User: An arginine sits on a helix of the ribosomal processing cysteine protease Prp from Ferroacidibacillus organovorans, in a site that also holds glutamates and valines. I have a nanobody designed against that surface.

Target: MIRVTVTRNENQTIERVVVSGHAGAGPLGFDLVCAGVSTLVVTCVNSIERLTGLHLNEVERDGYVRFDVPQSRDAQLLAEGMLIGVQDMEREYGAHITLRTMGKNK

Starting nanobody: QVQLVETGGGLVQPGGSLKLSCAASGSVSSIALMGWYRQAPGKQRELVATMADTGVTYSEDSVKGRFTISRDNAKNTVYLQMNSLKPEDTAVYYCNARTYLGHRRDYWGQGTQVTVSS

Modelled complex:
Amino acid sequence: MIRVTVTRNENQTIERVVVSGHAGAGPLGFDLVCAGVSTLVVTCVNSIERLTGLHLNEVERDGYVRFDVPQSRDAQLLAEGMLIGVQDMEREYGAHITLRTMGKNK
Amino acid sequence: QVQLVETGGGLVQPGGSLKLSCAASGSVSSIALMGWYRQAPGKQRELVATMADTGVTYSEDSVKGRFTISRDNAKNTVYLQMNSLKPEDTAVYYCNARTYLGHRRDYWGQGTQVTVSS
């Protein structure tokens, strides 16, 4: 099960994204969802850096990534775009992926 | 695999100018973002300005309008033009280069001292 956890701050902007479980073997169709999620995450992080110049600090290891999203308008837009992709994947492939939203200080 | 050499630091009076240079060598084609950080005594290292491989730049509010980052692609070199220097700009300035996510590496120069004092 791939898990995407989004922490939002008081004004509902994105503070942090955590993605886990997008590695290793799984049931039929799992590899497709892993590839899709990995592409969404990598594109989001790289696009924020290369289109805003902001330096993101991430933690990355096999089947896990965590990153903070800068509060700039463009960074937030790119991160929201990634989450739309995750939501669309959850709708289509809910057996393999789940999205959870948390408030700050939880 | 990437080596960074900073030059251009020194002692300058308030209101003065300096231009820092950071020359990159080695596996430079994988660099997505280059920039400058600074660290004053007793403080954490802080971002100053960056330039992405796309040409997009970013500068912190405290230096915006005074510092300008630029590059010479033929020399794989980024510059930091620092104008209207203030005593609070005193710090060691570090060049950073980072590759894109997927093969993430951060490279740091040794730092160059900038001192703004009467």

How do they meet?

Advisor: Every structure and outcome here is computed, with nothing measured. Numbering runs sequentially along each chain, without an antibody scheme.

The binder's CDR2 surrounds that arginine, target Arg50, and follows the helix into the loop after it. Binder Leu33 and Tyr37 meet target His55 in that loop, while CDR3 reaches the target's valines and glutamates. Each step is compared with the reference, the best design so far.

User: What does Tyr100Ile do in CDR3?

Advisor: Computed binding is about unchanged, so the reference stays. The tyrosine rests against target Asn46, which isoleucine only grazes. Nearby contacts shuffle, with binder Arg105 replacing Arg104 in a salt bridge to target Glu49. The aromatic ring seems dispensable.

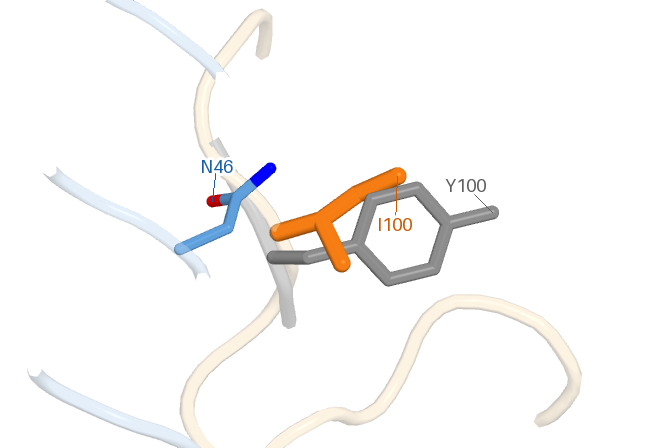
Tyr100Ile beside target Asn46, with the old side chain gray, the new one orange and the target blue. Throughout, dashed lines are the polar contacts of just the one model drawn; a bond that most other predictions lack is treated as absent in the text.

User: And Thr54Asp in CDR2?

Advisor: This is expected to be a far weaker binder. Threonine lies against target Arg50 and hydrogen-bonds to its backbone, whereas the variant has no reliable placement. Aspartate might seem a natural partner for arginine, but it cannot donate a hydrogen bond as the hydroxyl probably does.

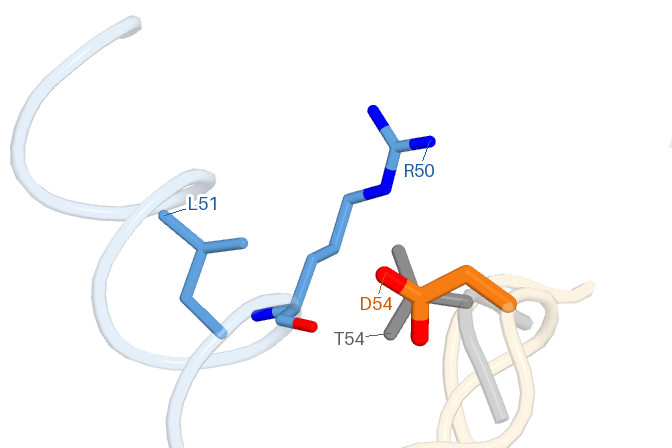
Thr54Asp, laid onto the reference pose, with target Arg50 and Leu51.

User: What about Ala52Met in the same loop?

Advisor: The modelled interface deteriorates sharply. Alanine's methyl group sits against target Arg50, and with methionine no convincing bound arrangement emerges. There may be too little room for a long side chain.

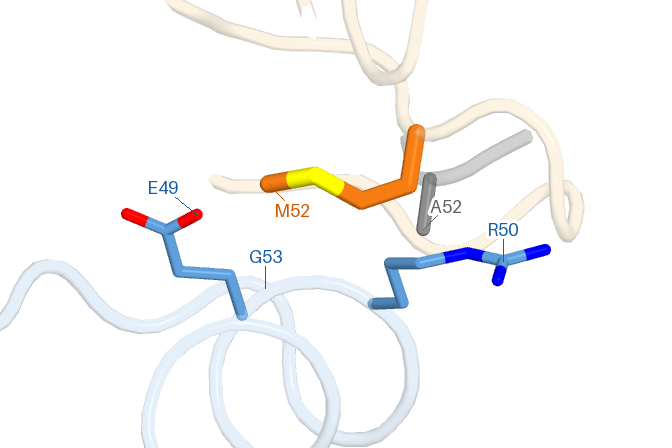
Ala52Met with target Glu49, Arg50 and Gly53.

User: How does Val56Gly fare?

Advisor: It is expected to hurt. This CDR2 valine covers target Leu51 and Thr52 at the helix's end, while glycine merely brushes target Arg50, Leu51 and Gly53. Binder Leu33 and Tyr37 also lose their packing against target His55, suggesting that the loosening spreads.

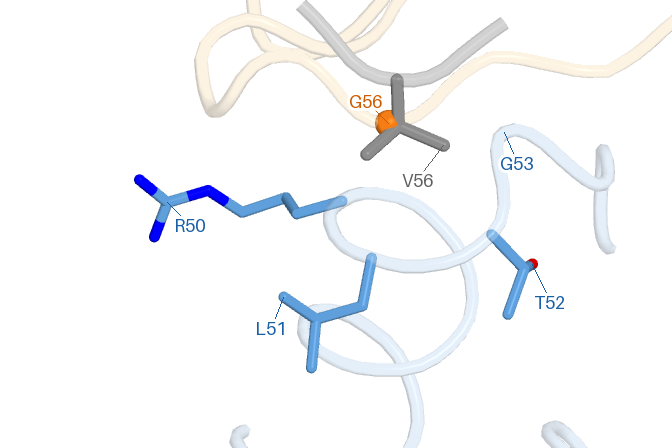
Val56Gly with target Arg50, Leu51, Thr52 and Gly53.

User: What happens with Thr54Tyr?

Advisor: Computed binding goes down steeply, and the nanobody cannot be placed with confidence. Tyrosine has a hydroxyl, but carries it much farther out. Together with the aspartate result, this suggests that the backbone of target Arg50 needs a compact hydrogen-bond donor.

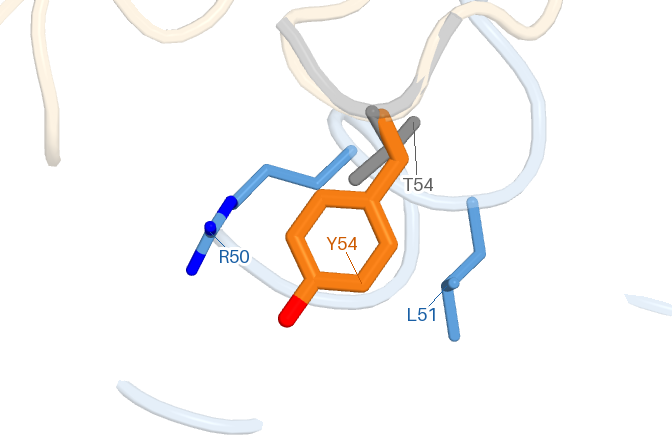
Thr54Tyr near target Arg50 and Leu51.

User: And its neighbor, Asp53Tyr?

Advisor: That mutation is predicted to destabilize the complex greatly. Aspartate lies along target Arg50 and forms a salt bridge with it. Tyrosine removes the charge and adds bulk, and the variant yields no trustworthy pose.

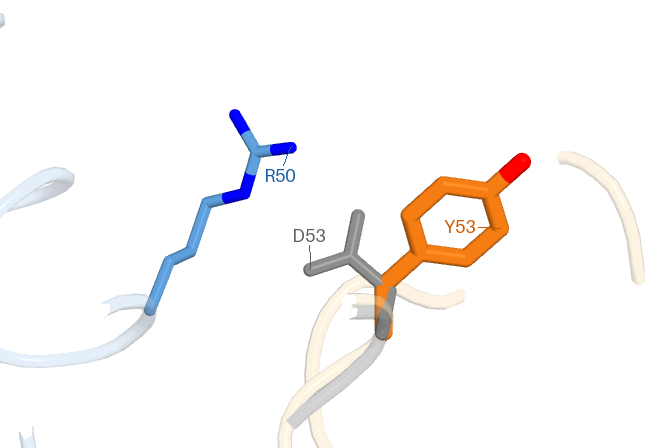
Asp53Tyr, overlaid on the reference pose, beside target Arg50.

User: What about Asp53Ser?

Advisor: It is expected to be a weaker binder, though the drop is smaller than with tyrosine. Serine hardly reaches target Arg50, and the salt bridge is gone. Losing the charge probably costs both variants, with tyrosine's size adding a further penalty.

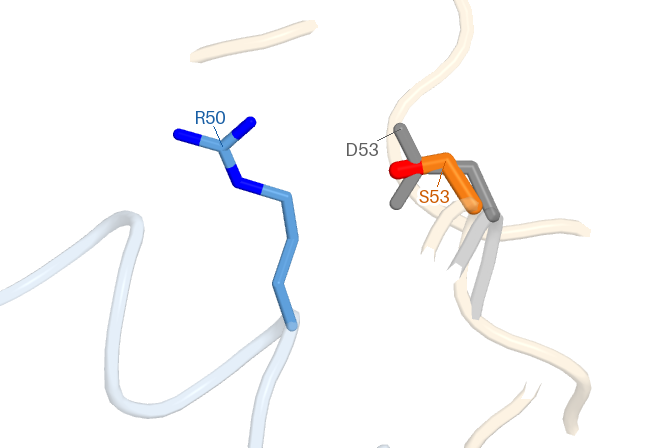
Asp53Ser next to target Arg50.

User: What does Ala52Gly do?

Advisor: It is expected to hurt badly. The methyl that meets target Arg50 disappears, and the binding geometry becomes uncertain. Since methionine also fares poorly, alanine may be just the size for this space, though glycine could also make CDR2 too flexible.

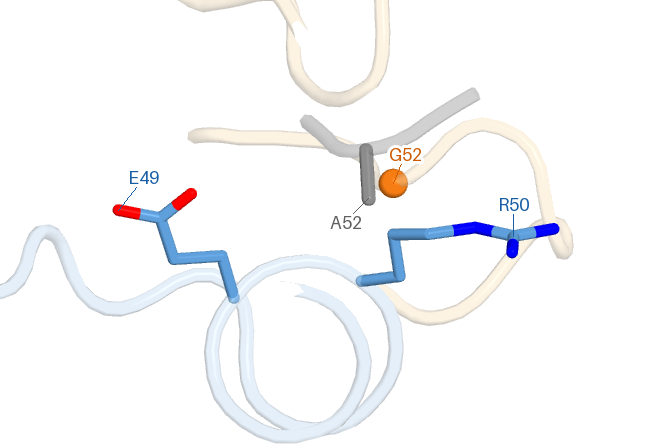
Ala52Gly with target Glu49 and Arg50.

User: And Val56Asp?

Advisor: The modelled interface deteriorates severely, leaving no dependable pose. A charge replaces the nonpolar group lying on target Leu51 and Thr52. Stripping water from a carboxylate is costly, which may be why this does more harm than glycine.

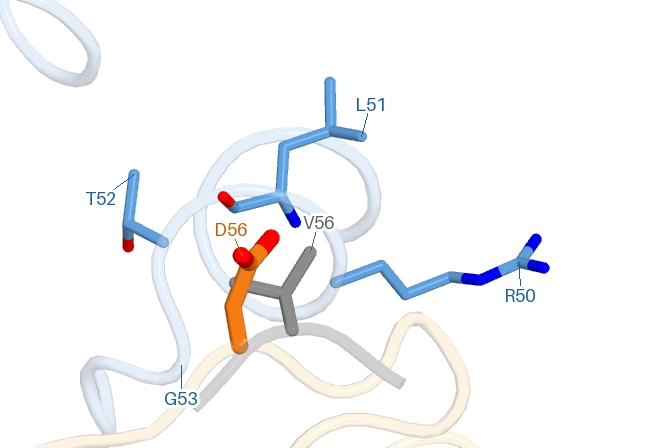
Val56Asp with target Arg50, Leu51, Thr52 and Gly53.

User: How about Thr50Leu, at the start of CDR2?

Advisor: Computed binding goes far down. Binder Thr50 hydrogen-bonds to the backbone of target Gly53. Leucine's side chain cannot do that and may crowd the loop, although its placement is too uncertain to show this.

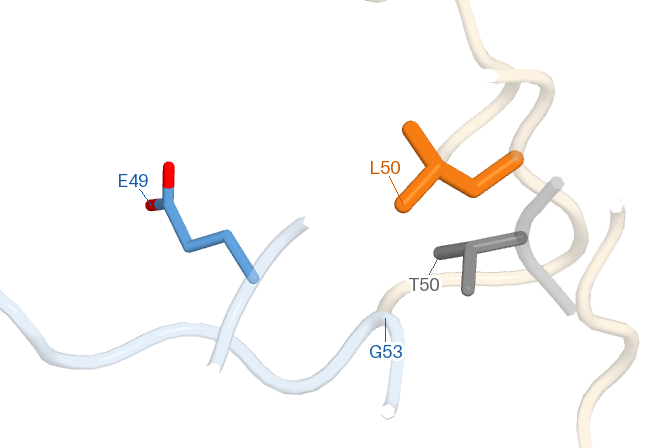
Thr50Leu near target Glu49 and Gly53.

User: Back in CDR3, what does Arg104Phe do?

Advisor: It is predicted to destabilize the complex. The arginine forms salt bridges with target Glu49 and Glu58. The variant has no well-defined pose, plausibly because a neutral ring is a poor partner for those acids.

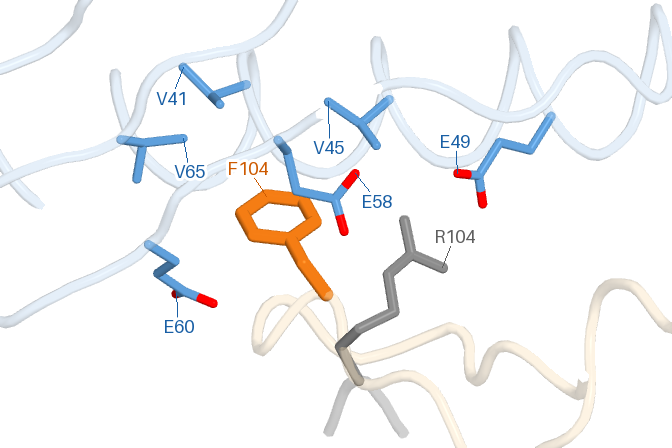
Arg104Phe with target residues including Val45, Glu49, Glu58 and Glu60.

User: And Gly102His?

Advisor: Computed binding holds about level, so the starting design remains the reference. This CDR3 glycine only skims target Glu60, whereas histidine hydrogen-bonds to it and leans on target Val42. The added contacts bring no clear gain, and do not reveal why.

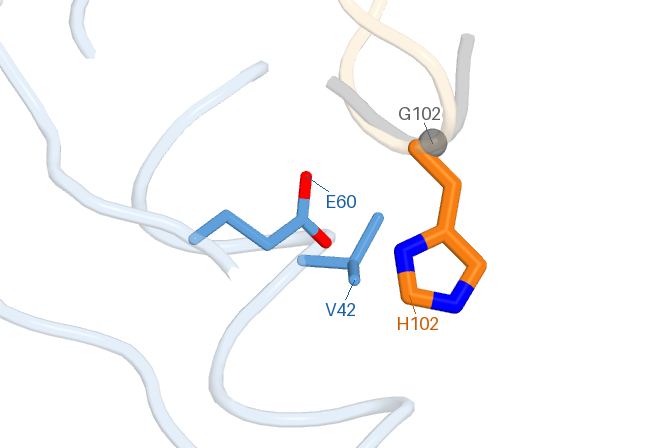
Gly102His with target Val42 and Glu60.

User: What about Gly102Pro?

Advisor: This step is expected to help, and the variant becomes the reference. The contacts do not explain it, since proline only lightly touches target Val42 and Glu60. Binder Arg98 even loses its hydrogen bond to target His55 and its salt bridge to target Glu58, and binder Leu101 comes off that glutamate too. One possibility is that proline stiffens CDR3 in a suitable shape, as glycine and histidine would not.

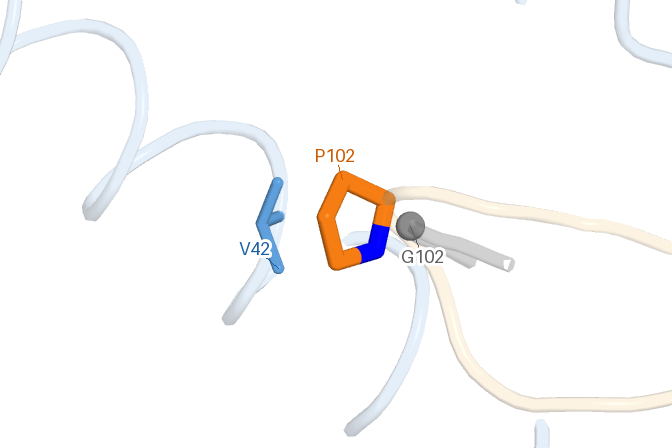
Gly102Pro beside target Val42.

User: With that proline in place, what does Arg104Tyr do?

Advisor: The variant is expected to be a much weaker binder than the reference, with no reliable pose. Tyrosine cannot replace the salt bridges to target Glu49 and Glu58. Both aromatic replacements point to a need for positive charge here.

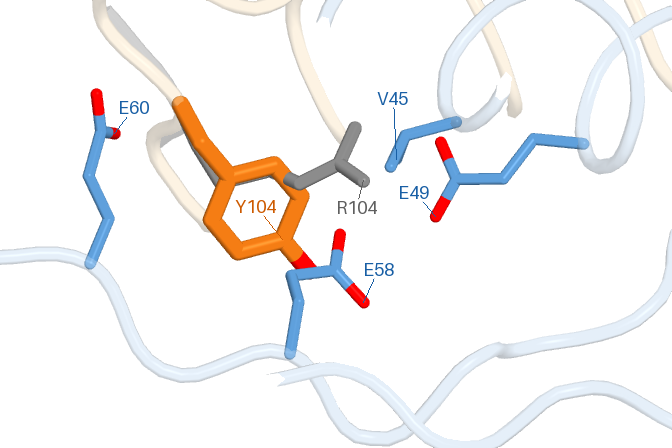
Arg104Tyr with target Val45, Glu49, Glu58 and Glu60.

User: And Leu33Phe in CDR1?

Advisor: The modelled interface deteriorates greatly. Leucine fits against target Glu49, Gly53 and His55, and phenylalanine trades the Gly53 contact for target Arg50. Binder Tyr37 loses its hydrogen bond and packing with target His55, and binder Thr50 loses its bond to the target Gly53 backbone. The larger ring appears to pry its neighbors from their partners.

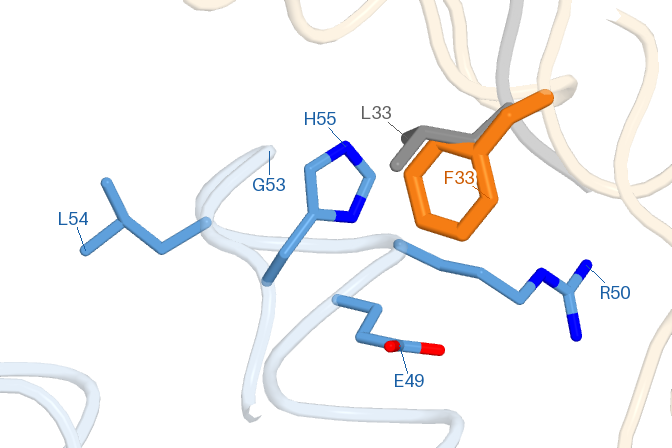
Leu33Phe with target Glu49, Arg50, Gly53, Leu54 and His55.

User: What does Leu101Phe do in CDR3?

Advisor: It is predicted to stabilize the complex and is carried forward. Phenylalanine keeps leucine's contacts with target Val42 and Val45, and its backbone still hydrogen-bonds to target Asn46. It also reaches target Glu58, Glu60 and Val65. Elsewhere, binder His103 gains a hydrogen bond to target Glu60, while binder Leu33 slips off target His55. The ring probably fills the space between the target's helix and strands more completely.

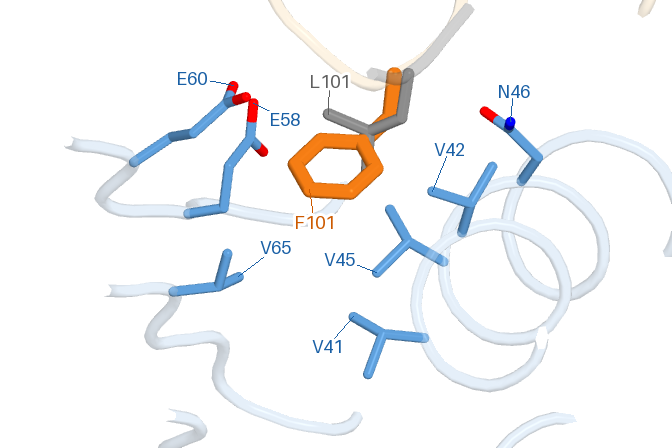
Leu101Phe among target Val41, Val42, Val45, Asn46, Glu58, Glu60 and Val65.

User: Which design is best overall?

Advisor: Gly102Pro/Leu101Phe, which is expected to be a far stronger binder than the start and has a confidently predicted interface.

Its sequence: QVQLVETGGGLVQPGGSLKLSCAASGSVSSIALMGWYRQAPGKQRELVATMADTGVTYSEDSVKGRFTISRDNAKNTVYLQMNSLKPEDTAVYYCNARTYFPHRRDYWGQGTQVTVSS

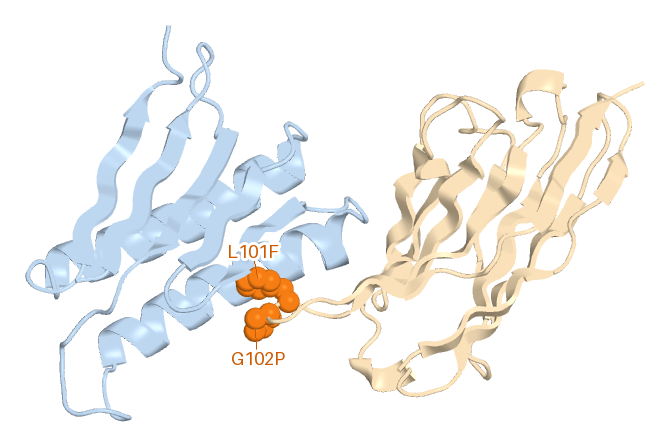
The whole complex, with the target pale blue, the binder pale orange and the Gly102Pro/Leu101Phe side chains as orange spheres.

User: So what does this target want from a binder?

Advisor: Around target Arg50, the predictions favor compact, closely fitted binder residues: Ala52 for its methyl, Asp53 for its negative charge and Thr54 for its bond to the target backbone. Beside them, nonpolar binder Val56 covers the helix's end. At the target's Gly53 to His55 loop, they favor keeping the hydrogen bonds from binder Thr50 and Tyr37, with a moderately sized Leu33 alongside.

In the binder's CDR3, they favor aromatic Phe101 against the target's valines, Pro102 next to it, and positive Arg104 facing target Glu49 and Glu58. Binder position 100 tolerates isoleucine.

They argue against adding bulk at binder positions 33, 50 and 52 to 54, trimming 52 or 56 to glycine, placing aspartate at 54 or 56, and removing the charge at 53 or 104.